A nanobody against a Bacillus DUF1653 protein

The target was a small Bacillus protein containing a DUF1653 domain, and the binder was a nanobody, numbered here sequentially along its chain.

Target sequence: MNKVNLKMQEAVLHLNKYDSSSKSAQDAQKLLNALKDTYDVVGFQFRHYKGGLYKVIGEAIHTETEEKLVIYEDHDGVLWARPKEMFFGKVIIDGKEIKRFTKID

Starting nanobody: QVQLQESGGGLVQPGGSLRLSCAASGRTFSHYEMGWFRQAPGKGREFVASIAANGVYTDYTDSVKGRFTISRDNAKNTMYLQMNNLKPEDTATYYCARGGDDDSSRDESFVTHWGQGTQVTVSS

Backbone model:
């Protein structure tokens, strides 16, 4: 777990100690939960089933299709985008389902 | 920058064999899908074969299946195309290509780097 994720968790715990029922604390928890979904993916390496290694740098929303996209970087620093459902989805190889990308670490 | 250099082309009789090589510069060769495209005179460039970064998954256009074998040696930063039972219709300039992301190997619009090409001529 990286230092940023730990500091975010500490901040939410701190807010909850003051007043967990307050609207400000509830709004902060909703924001943290949305950011945690990103932090559990962003900054980590993923291996494509064909062997390529990529680092997820963020998520985006496609303006025309409204699909969520995973933004990832190859070793040359080129940025790629793939629908999140496909990035975390499976492919069928020789009749077996395997993950398209597998998290490393 | 990645640079790709093909070699091994030449003149060969029908039924003969050639082995093409593509040497890649840089330290990231093993992270990318690689492929071969070819262009006959007066025609567009077409997909021939591809090989995944890990070497496990290969793909071939129908007209070369069973005759061509793509391979790679990641320790040498080199990709190969073994061409057997060559036919006059295989005559073309053959290009080494580095693909984009791993799922887009057949479409030349997603090729990020090209070699300069090597000529293969199959003629009596």
């Amino acid at each position: 777990m990286n230092k940023v994720n730990l500091k975010m968790q500490e901040a939410v715990l701190h807010l909850n100690k003051y007043d967990s029922s307050s609207k400000s604390a509830q709004d902060a928890q909703k924001l943290l939960n949305a950011l945690k979904d990103t932090y559990d993916v962003v900054g980590f390496q993923f291996r494509h089933y064909k062997g390529g290694l990529y680092k997820v740098i963020g998520e985006a929303i496609h303006t025309e299709t409204e699909e969520k996209l995973v933004i990832y970087e190859d070793h040359d620093g080129v940025l790629w985008a793939r629908p999140k459902e496909m990035f975390f989805g499976k492919v069928i190889i020789d009749g077996k389902e395997i993950k398209r990308f597998t998290k490393i670490d | 920058q990645v640079q790709l250099q093909e070699s091994g082309g030449g003149l060969v009789q029908p039924g003969g064999s050639l082995r093409l090589s593509c040497a890649a510069s840089g330290r990231t060769f093993s992270h990318y899908e690689m492929g071969w495209f070819r262009q006959a005179p007066g025609k567009g460039r077409e997909f021939v074969a591809s090989i995944a970064a890990n070497g496990v998954y290969t793909d071939y256009t129908d007209s070369v299946k069973g005759r061509f074998t793509i391979s790679r040696d990641n320790a040498k930063n080199t990709m190969y195309l073994q061409m057997n039972n060559l036919k006059p219709e295989d005559t073309a300039t053959y290009y080494c290509a580095r693909g984009g992301d791993d799922d887009s190997s057949r479409d030349e619009s997603f090729v990020t780097h090209w070699g300069q090409g090597t000529q293969v001529t199959v003629s009596s």

The site on the target consisted mainly of strands and loops, taking in His48 to Tyr54, Asp74 to Asp76, Trp80, Arg82, Met86, Ile93, Ile98 and Arg100. All structures and binding effects described here came from computation rather than experiment. Each mutant was made from the running best and compared with it, beginning with the starting nanobody, which could not be placed reliably on the target.

In the mutant with glutamate 33 changed to aspartate, predicted recognition of the target was poorer. The replacement shortened an acidic side chain in CDR1, the first binding loop. Neither version had a dependable placement, so contacts could not explain the loss.

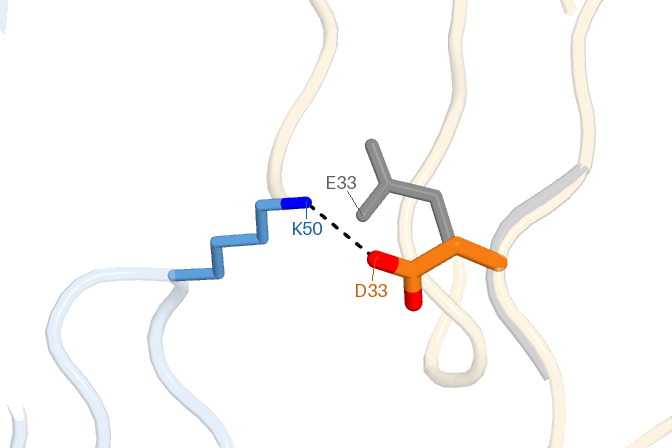
Glutamate 33 to aspartate near target Lys50, with the old binder laid onto the new pose, the old side chain gray, the new one orange and target residues blue. Only one of the repeated predictions is pictured each time, with dashes for its possible hydrogen bonds; the text counts only contacts that most of the models share.

For glutamate 33 to aspartate together with tyrosine 57 to aspartate, the computed change in binding was a decrease. The second replacement exchanged an aromatic ring in CDR2 for a small acid, and the binding mode remained uncertain.

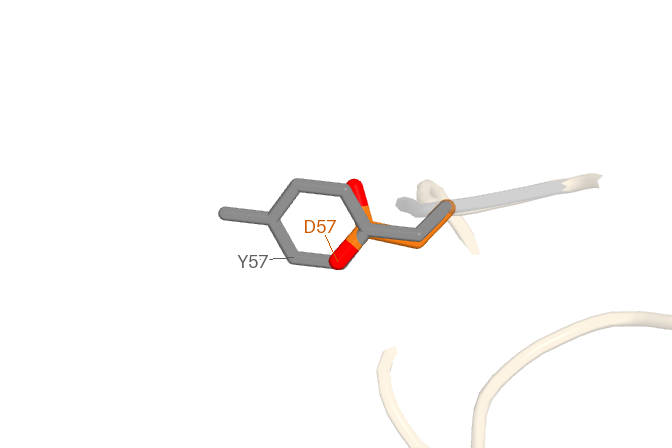
Tyrosine 57 to aspartate, with the old binder laid onto the new pose and no target residue near enough to draw.

When glutamate 33 to threonine, glycine 99 to phenylalanine and threonine 112 to serine were applied, predicted binding stayed about the same. CDR1 lost a charge, while CDR3 gained a ring and shed a methyl group. No trustworthy interface emerged, and the replacements were not kept.

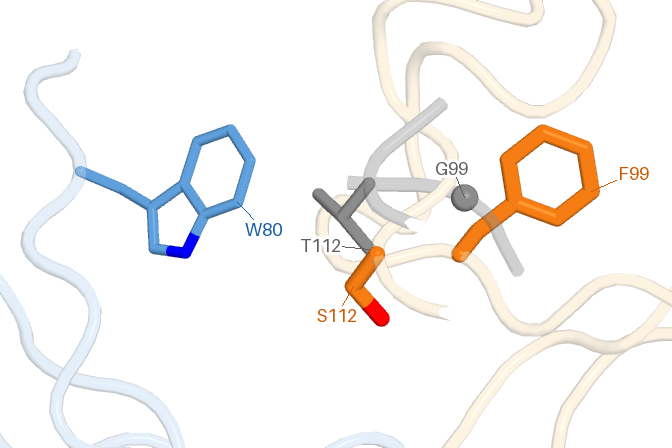
Threonine 112 to serine and glycine 99 to phenylalanine, with target Trp80.

With tyrosine 57 to phenylalanine and aspartate 101 to tyrosine, the target was expected to be held more weakly. These removed a hydroxyl from CDR2 and made a CDR3 acid aromatic, but there were no reliable contacts to interpret.

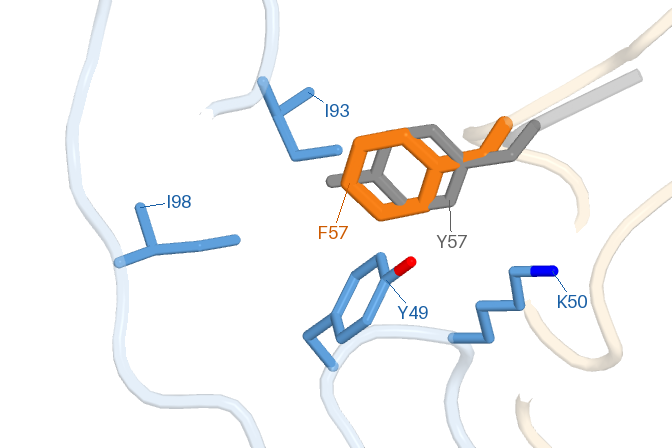
Tyrosine 57 to phenylalanine, with target Tyr49, Lys50, Ile93 and Ile98.

Introduced together, histidine 31 to tryptophan, tyrosine 57 to methionine and aspartate 103 to isoleucine impaired predicted binding. Putting a hydrophobic side chain in each of the three loops did not settle the nanobody on the target.

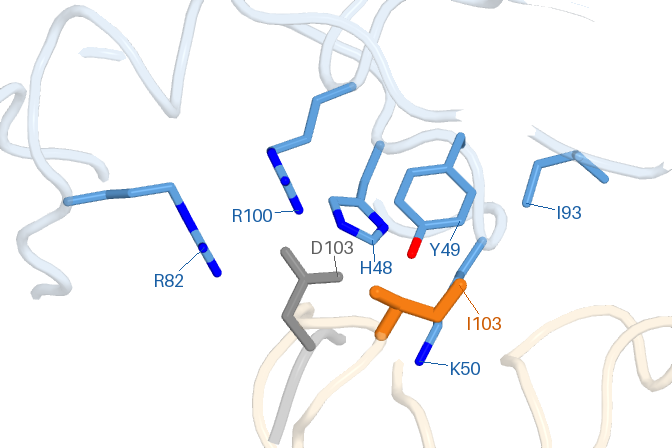
Aspartate 103 to isoleucine, with target residues including His48, Arg82 and Arg100.

The outcome of asparagine 54 to glutamine with aspartate 101 to valine was a loss of modelled binding. A CDR2 amide grew longer and a CDR3 charge disappeared, with the placement still in doubt.

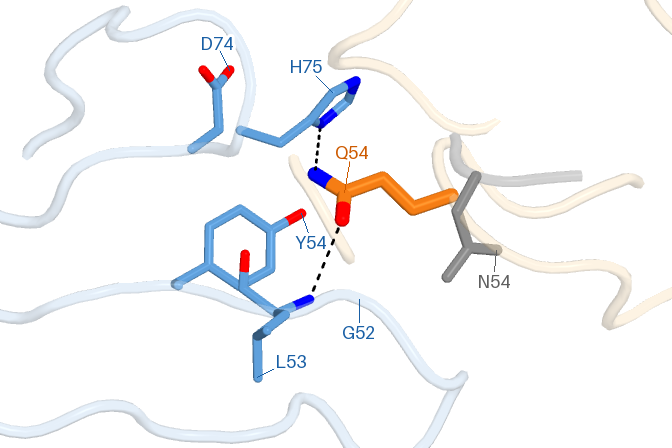
Asparagine 54 to glutamine, with the old binder laid onto the new pose, near target Gly52, Leu53, Tyr54, Asp74 and His75.

In the mutant combining tyrosine 57 to histidine and aspartate 101 to leucine, computed recognition was poorer. The ring at 57 became smaller and position 101 became nonpolar; neither could be tied to a particular contact.

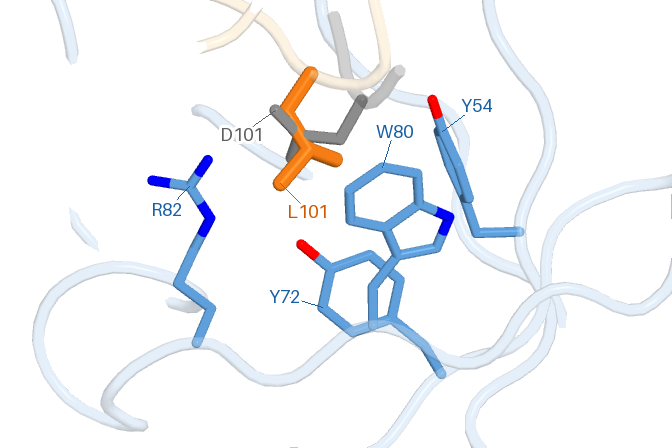
Aspartate 101 to leucine, with target Tyr54, Tyr72, Trp80 and Arg82.

For tyrosine 32 to histidine alone, predicted binding decreased. This CDR1 position apparently preferred the larger phenolic side chain, although the uncertain structures did not show why.

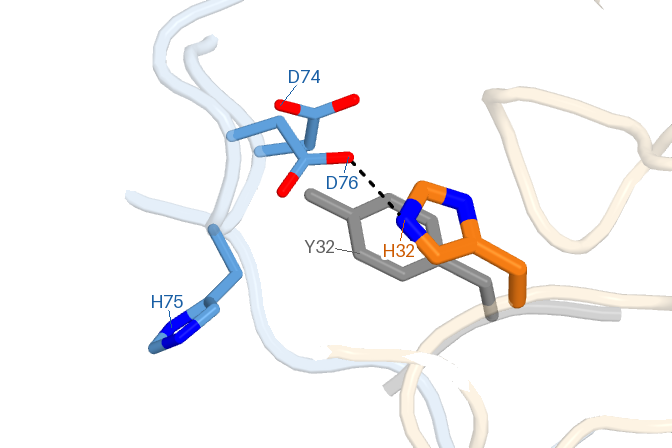
Tyrosine 32 to histidine, with target Asp74, His75 and Asp76.

When glycine 100 to serine was applied, the modelled association weakened. Even a small side chain limits the backbone shapes open to glycine, which may have mattered in CDR3, but no dependable interface was available to confirm it.

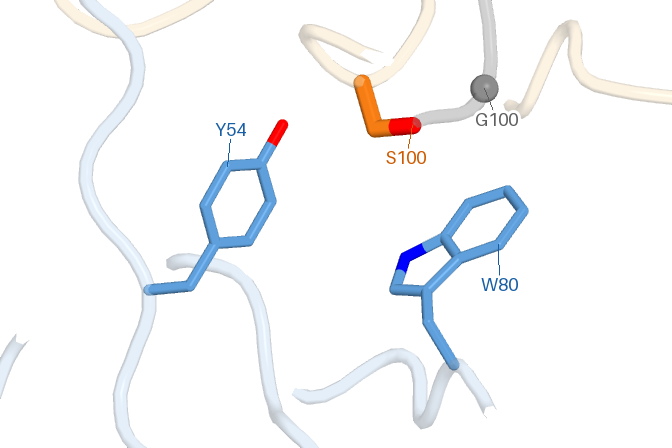
Glycine 100 to serine, with target Tyr54 and Trp80.

With aspartate 101 to glutamine and aspartate 103 to glycine, the expected hold on the target was looser. CDR3 lost two negative charges and the binding mode stayed unresolved. The starting nanobody remained the running best.

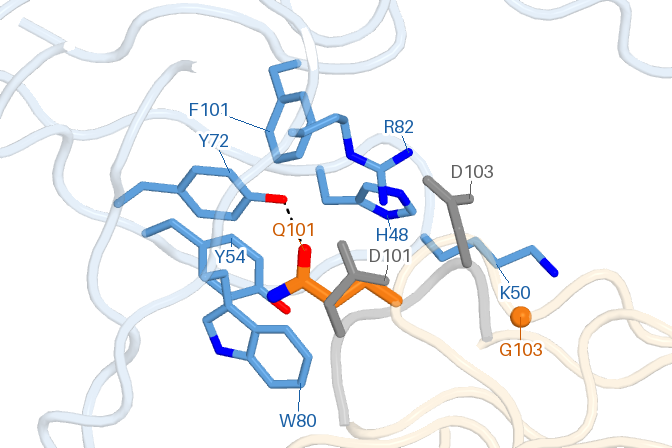
Aspartate 101 to glutamine and aspartate 103 to glycine, with target residues including His48, Lys50, Trp80 and Arg82.

Introduced together, histidine 31 to methionine and aspartate 102 to proline improved predicted binding. Where there had been no reliable placement, a defined interface appeared. Met31 in CDR1 lay against the target's Leu53 and His75. Pro102 in CDR3 rested on the target's His48 and Tyr54, and its backbone accepted a hydrogen bond from target Lys50. Flexible methionine suits a partly nonpolar surface, and proline may have stiffened the loop while fitting against the two rings. Their contributions could not be separated, and both entered the running best.

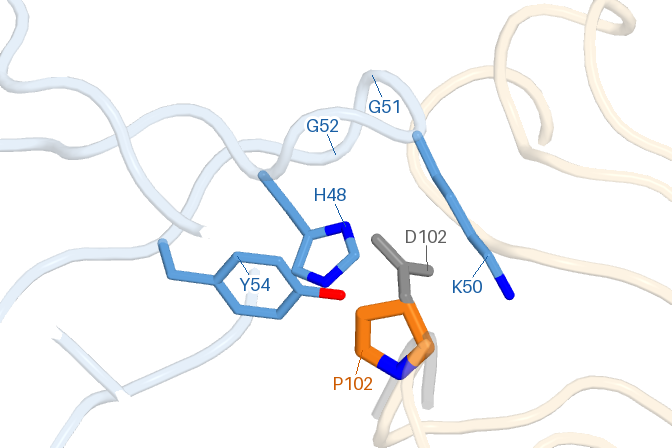
Aspartate 102 to proline, with target His48, Lys50, Gly51, Gly52 and Tyr54.

The outcome of alanine 53 to tyrosine with proline 102 to leucine was a large loss of predicted binding. Ala53 in CDR2 had sat against target Gly51 and shared a backbone hydrogen bond with target Lys50, while Pro102 had met His48, Tyr54 and Lys50 of the target. The mutant could no longer be placed reliably. Tyrosine may have crowded the close backbone approach, or leucine may have relaxed CDR3, or both.

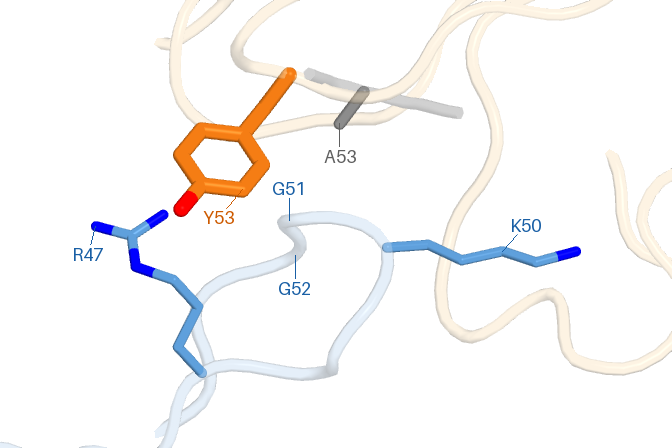
Alanine 53 to tyrosine, with target Arg47, Lys50, Gly51 and Gly52.

In the mutant with glutamate 33 changed to aspartate, now alongside Met31 and Pro102, predicted recognition was better. Glu33 had formed a salt bridge with target Lys50. Asp33 kept the bridge and also fitted against the lysine, while neighboring Tyr32 gained a hydrogen bond to target Asp76. The shorter acid probably allowed a closer fit. The same replacement had been unfavorable in the starting nanobody, so its value seemed to depend on an established interface. Asp33 joined the running best.

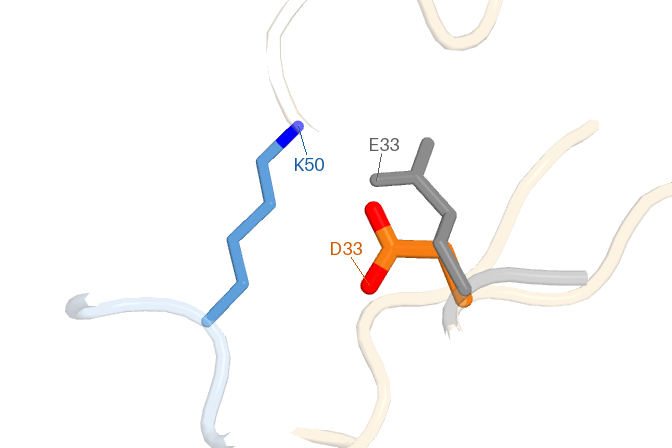
Glutamate 33 to aspartate, with target Lys50.

For glycine 100 to asparagine, computed binding decreased sharply. Gly100 had only grazed the target's Tyr54 and Trp80. Asn100 pressed against target Asp74 and Trp80 and hydrogen-bonded to Asp74, but the bond from the binder's Tyr32 to target Asp76 was lost. New contacts thus did not guarantee a better design. Since serine had also fared poorly, this position probably needed the small size or backbone freedom of glycine.

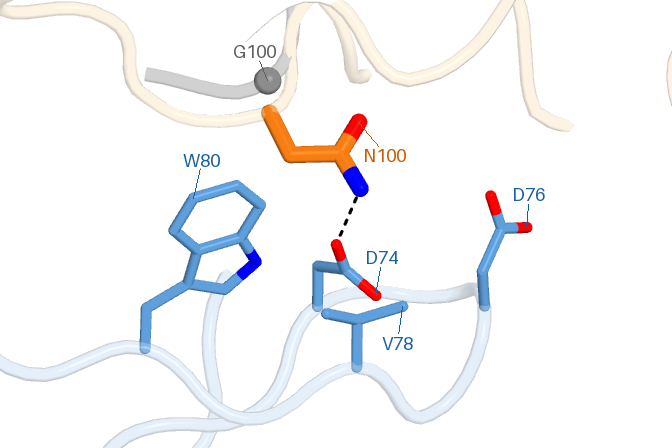
Glycine 100 to asparagine, with target Asp74, Asp76, Val78 and Trp80.

When aspartate 33 to glutamine, tyrosine 57 to leucine and aspartate 101 to tyrosine were applied, the modelled association weakened greatly. Asp33 and Asp101 had formed salt bridges with target Lys50 and Arg82, respectively, and Tyr57 had covered the target's Tyr49, Lys50 and Ile93. Removing both charges and the broad ring left no dependable placement, though the loss could not be apportioned among them.

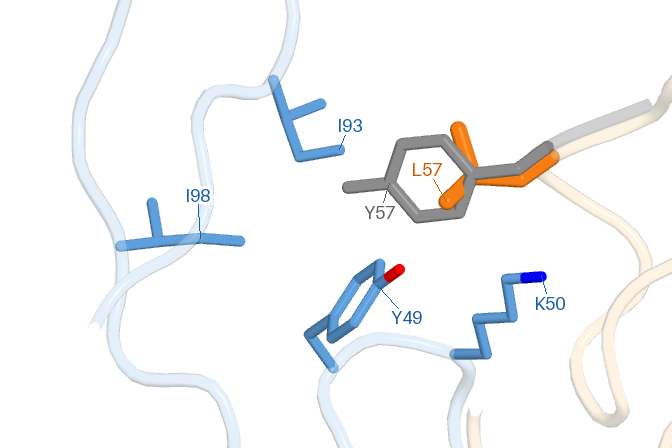
Tyrosine 57 to leucine, with target Tyr49, Lys50, Ile93 and Ile98.

With aspartate 33 to glutamine alone, the target was expected to be held far more weakly. Asp33 had offered target Lys50 both close contact and an opposite charge, whereas neutral Gln33 scarcely reached it. Glutamate, of similar length, had made the salt bridge, so the missing charge was the likely cause. Neutral threonine had been tolerated here only amid other replacements, in a nanobody with no defined interface.

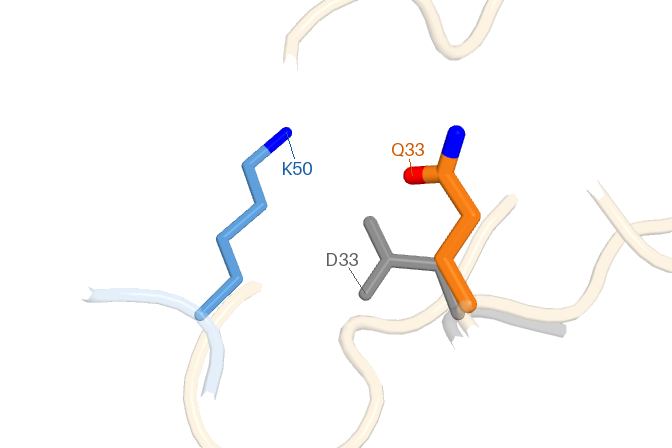
Aspartate 33 to glutamine, with target Lys50.

Introduced together, glycine 99 to isoleucine, serine 104 to asparagine and glutamate 108 to valine improved predicted binding. None of these CDR3 positions touched the target consistently, before or after. Elsewhere, the binder's Pro102 gained close contact with target Lys50, and its Asp103 with target Met86. Its Tyr32 lost the hydrogen bond to the side chain of target Asp76, and its Thr112 lost contact with target Trp80. The replacements may have reshaped the loop, but the contacts did not explain the net gain or single out one of them. All three were kept.

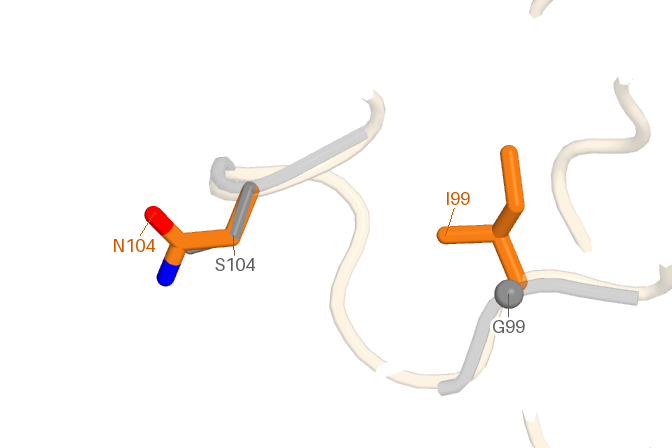
Serine 104 to asparagine and glycine 99 to isoleucine, with no target residue near enough to draw.

This mutant, carrying Met31, Asp33, Ile99, Pro102, Asn104 and Val108, was the overall best. It had a well-defined modelled interface and was predicted to bind far better than the starting nanobody.

Final nanobody: QVQLQESGGGLVQPGGSLRLSCAASGRTFSMYDMGWFRQAPGKGREFVASIAANGVYTDYTDSVKGRFTISRDNAKNTMYLQMNNLKPEDTATYYCARIGDPDNSRDVSFVTHWGQGTQVTVSS

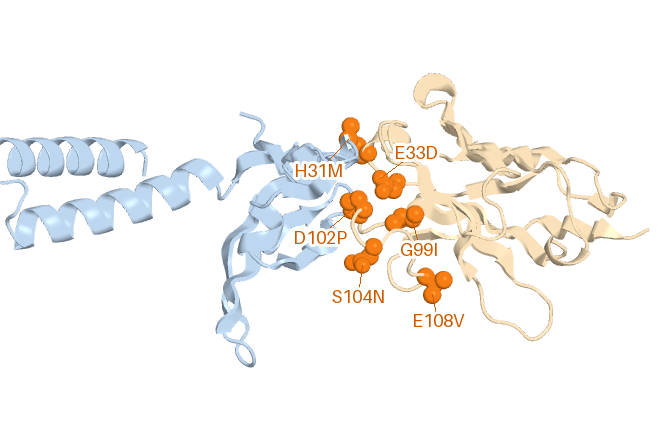
The whole final complex, with the target pale blue, the binder pale orange and the side chains that differ from the start as orange spheres.

The predictions favored a binder that surrounded the target's Lys50. That called for a short acid at binder position 33, close backbone hydrogen bonding from Ala53 and Asn54, a broad ring at 57 and proline at 102. They also favored complementary charges nearby: the binder's Asp101 paired with target Arg82, its Asp103 with target Arg82 and Arg100, and its Arg98 with target Asp76. The binder's Met31 covered target Leu53 and His75, its Tyr32 bonded to the target backbone at His75 and Asp76, and its Phe110 lay on target Trp80. Several of these preferences rested on modelled contacts or combined replacements alone.

The clearest things to avoid, by prediction, were neutralizing Asp33 in the formed interface and adding a side chain at binder position 100. Mutants that removed Tyr32, Tyr57, Asp101 or Asp103, or that enlarged Ala53 while giving up Pro102, also fared worse. The CDR3 positions without steady target contact offered more room for change.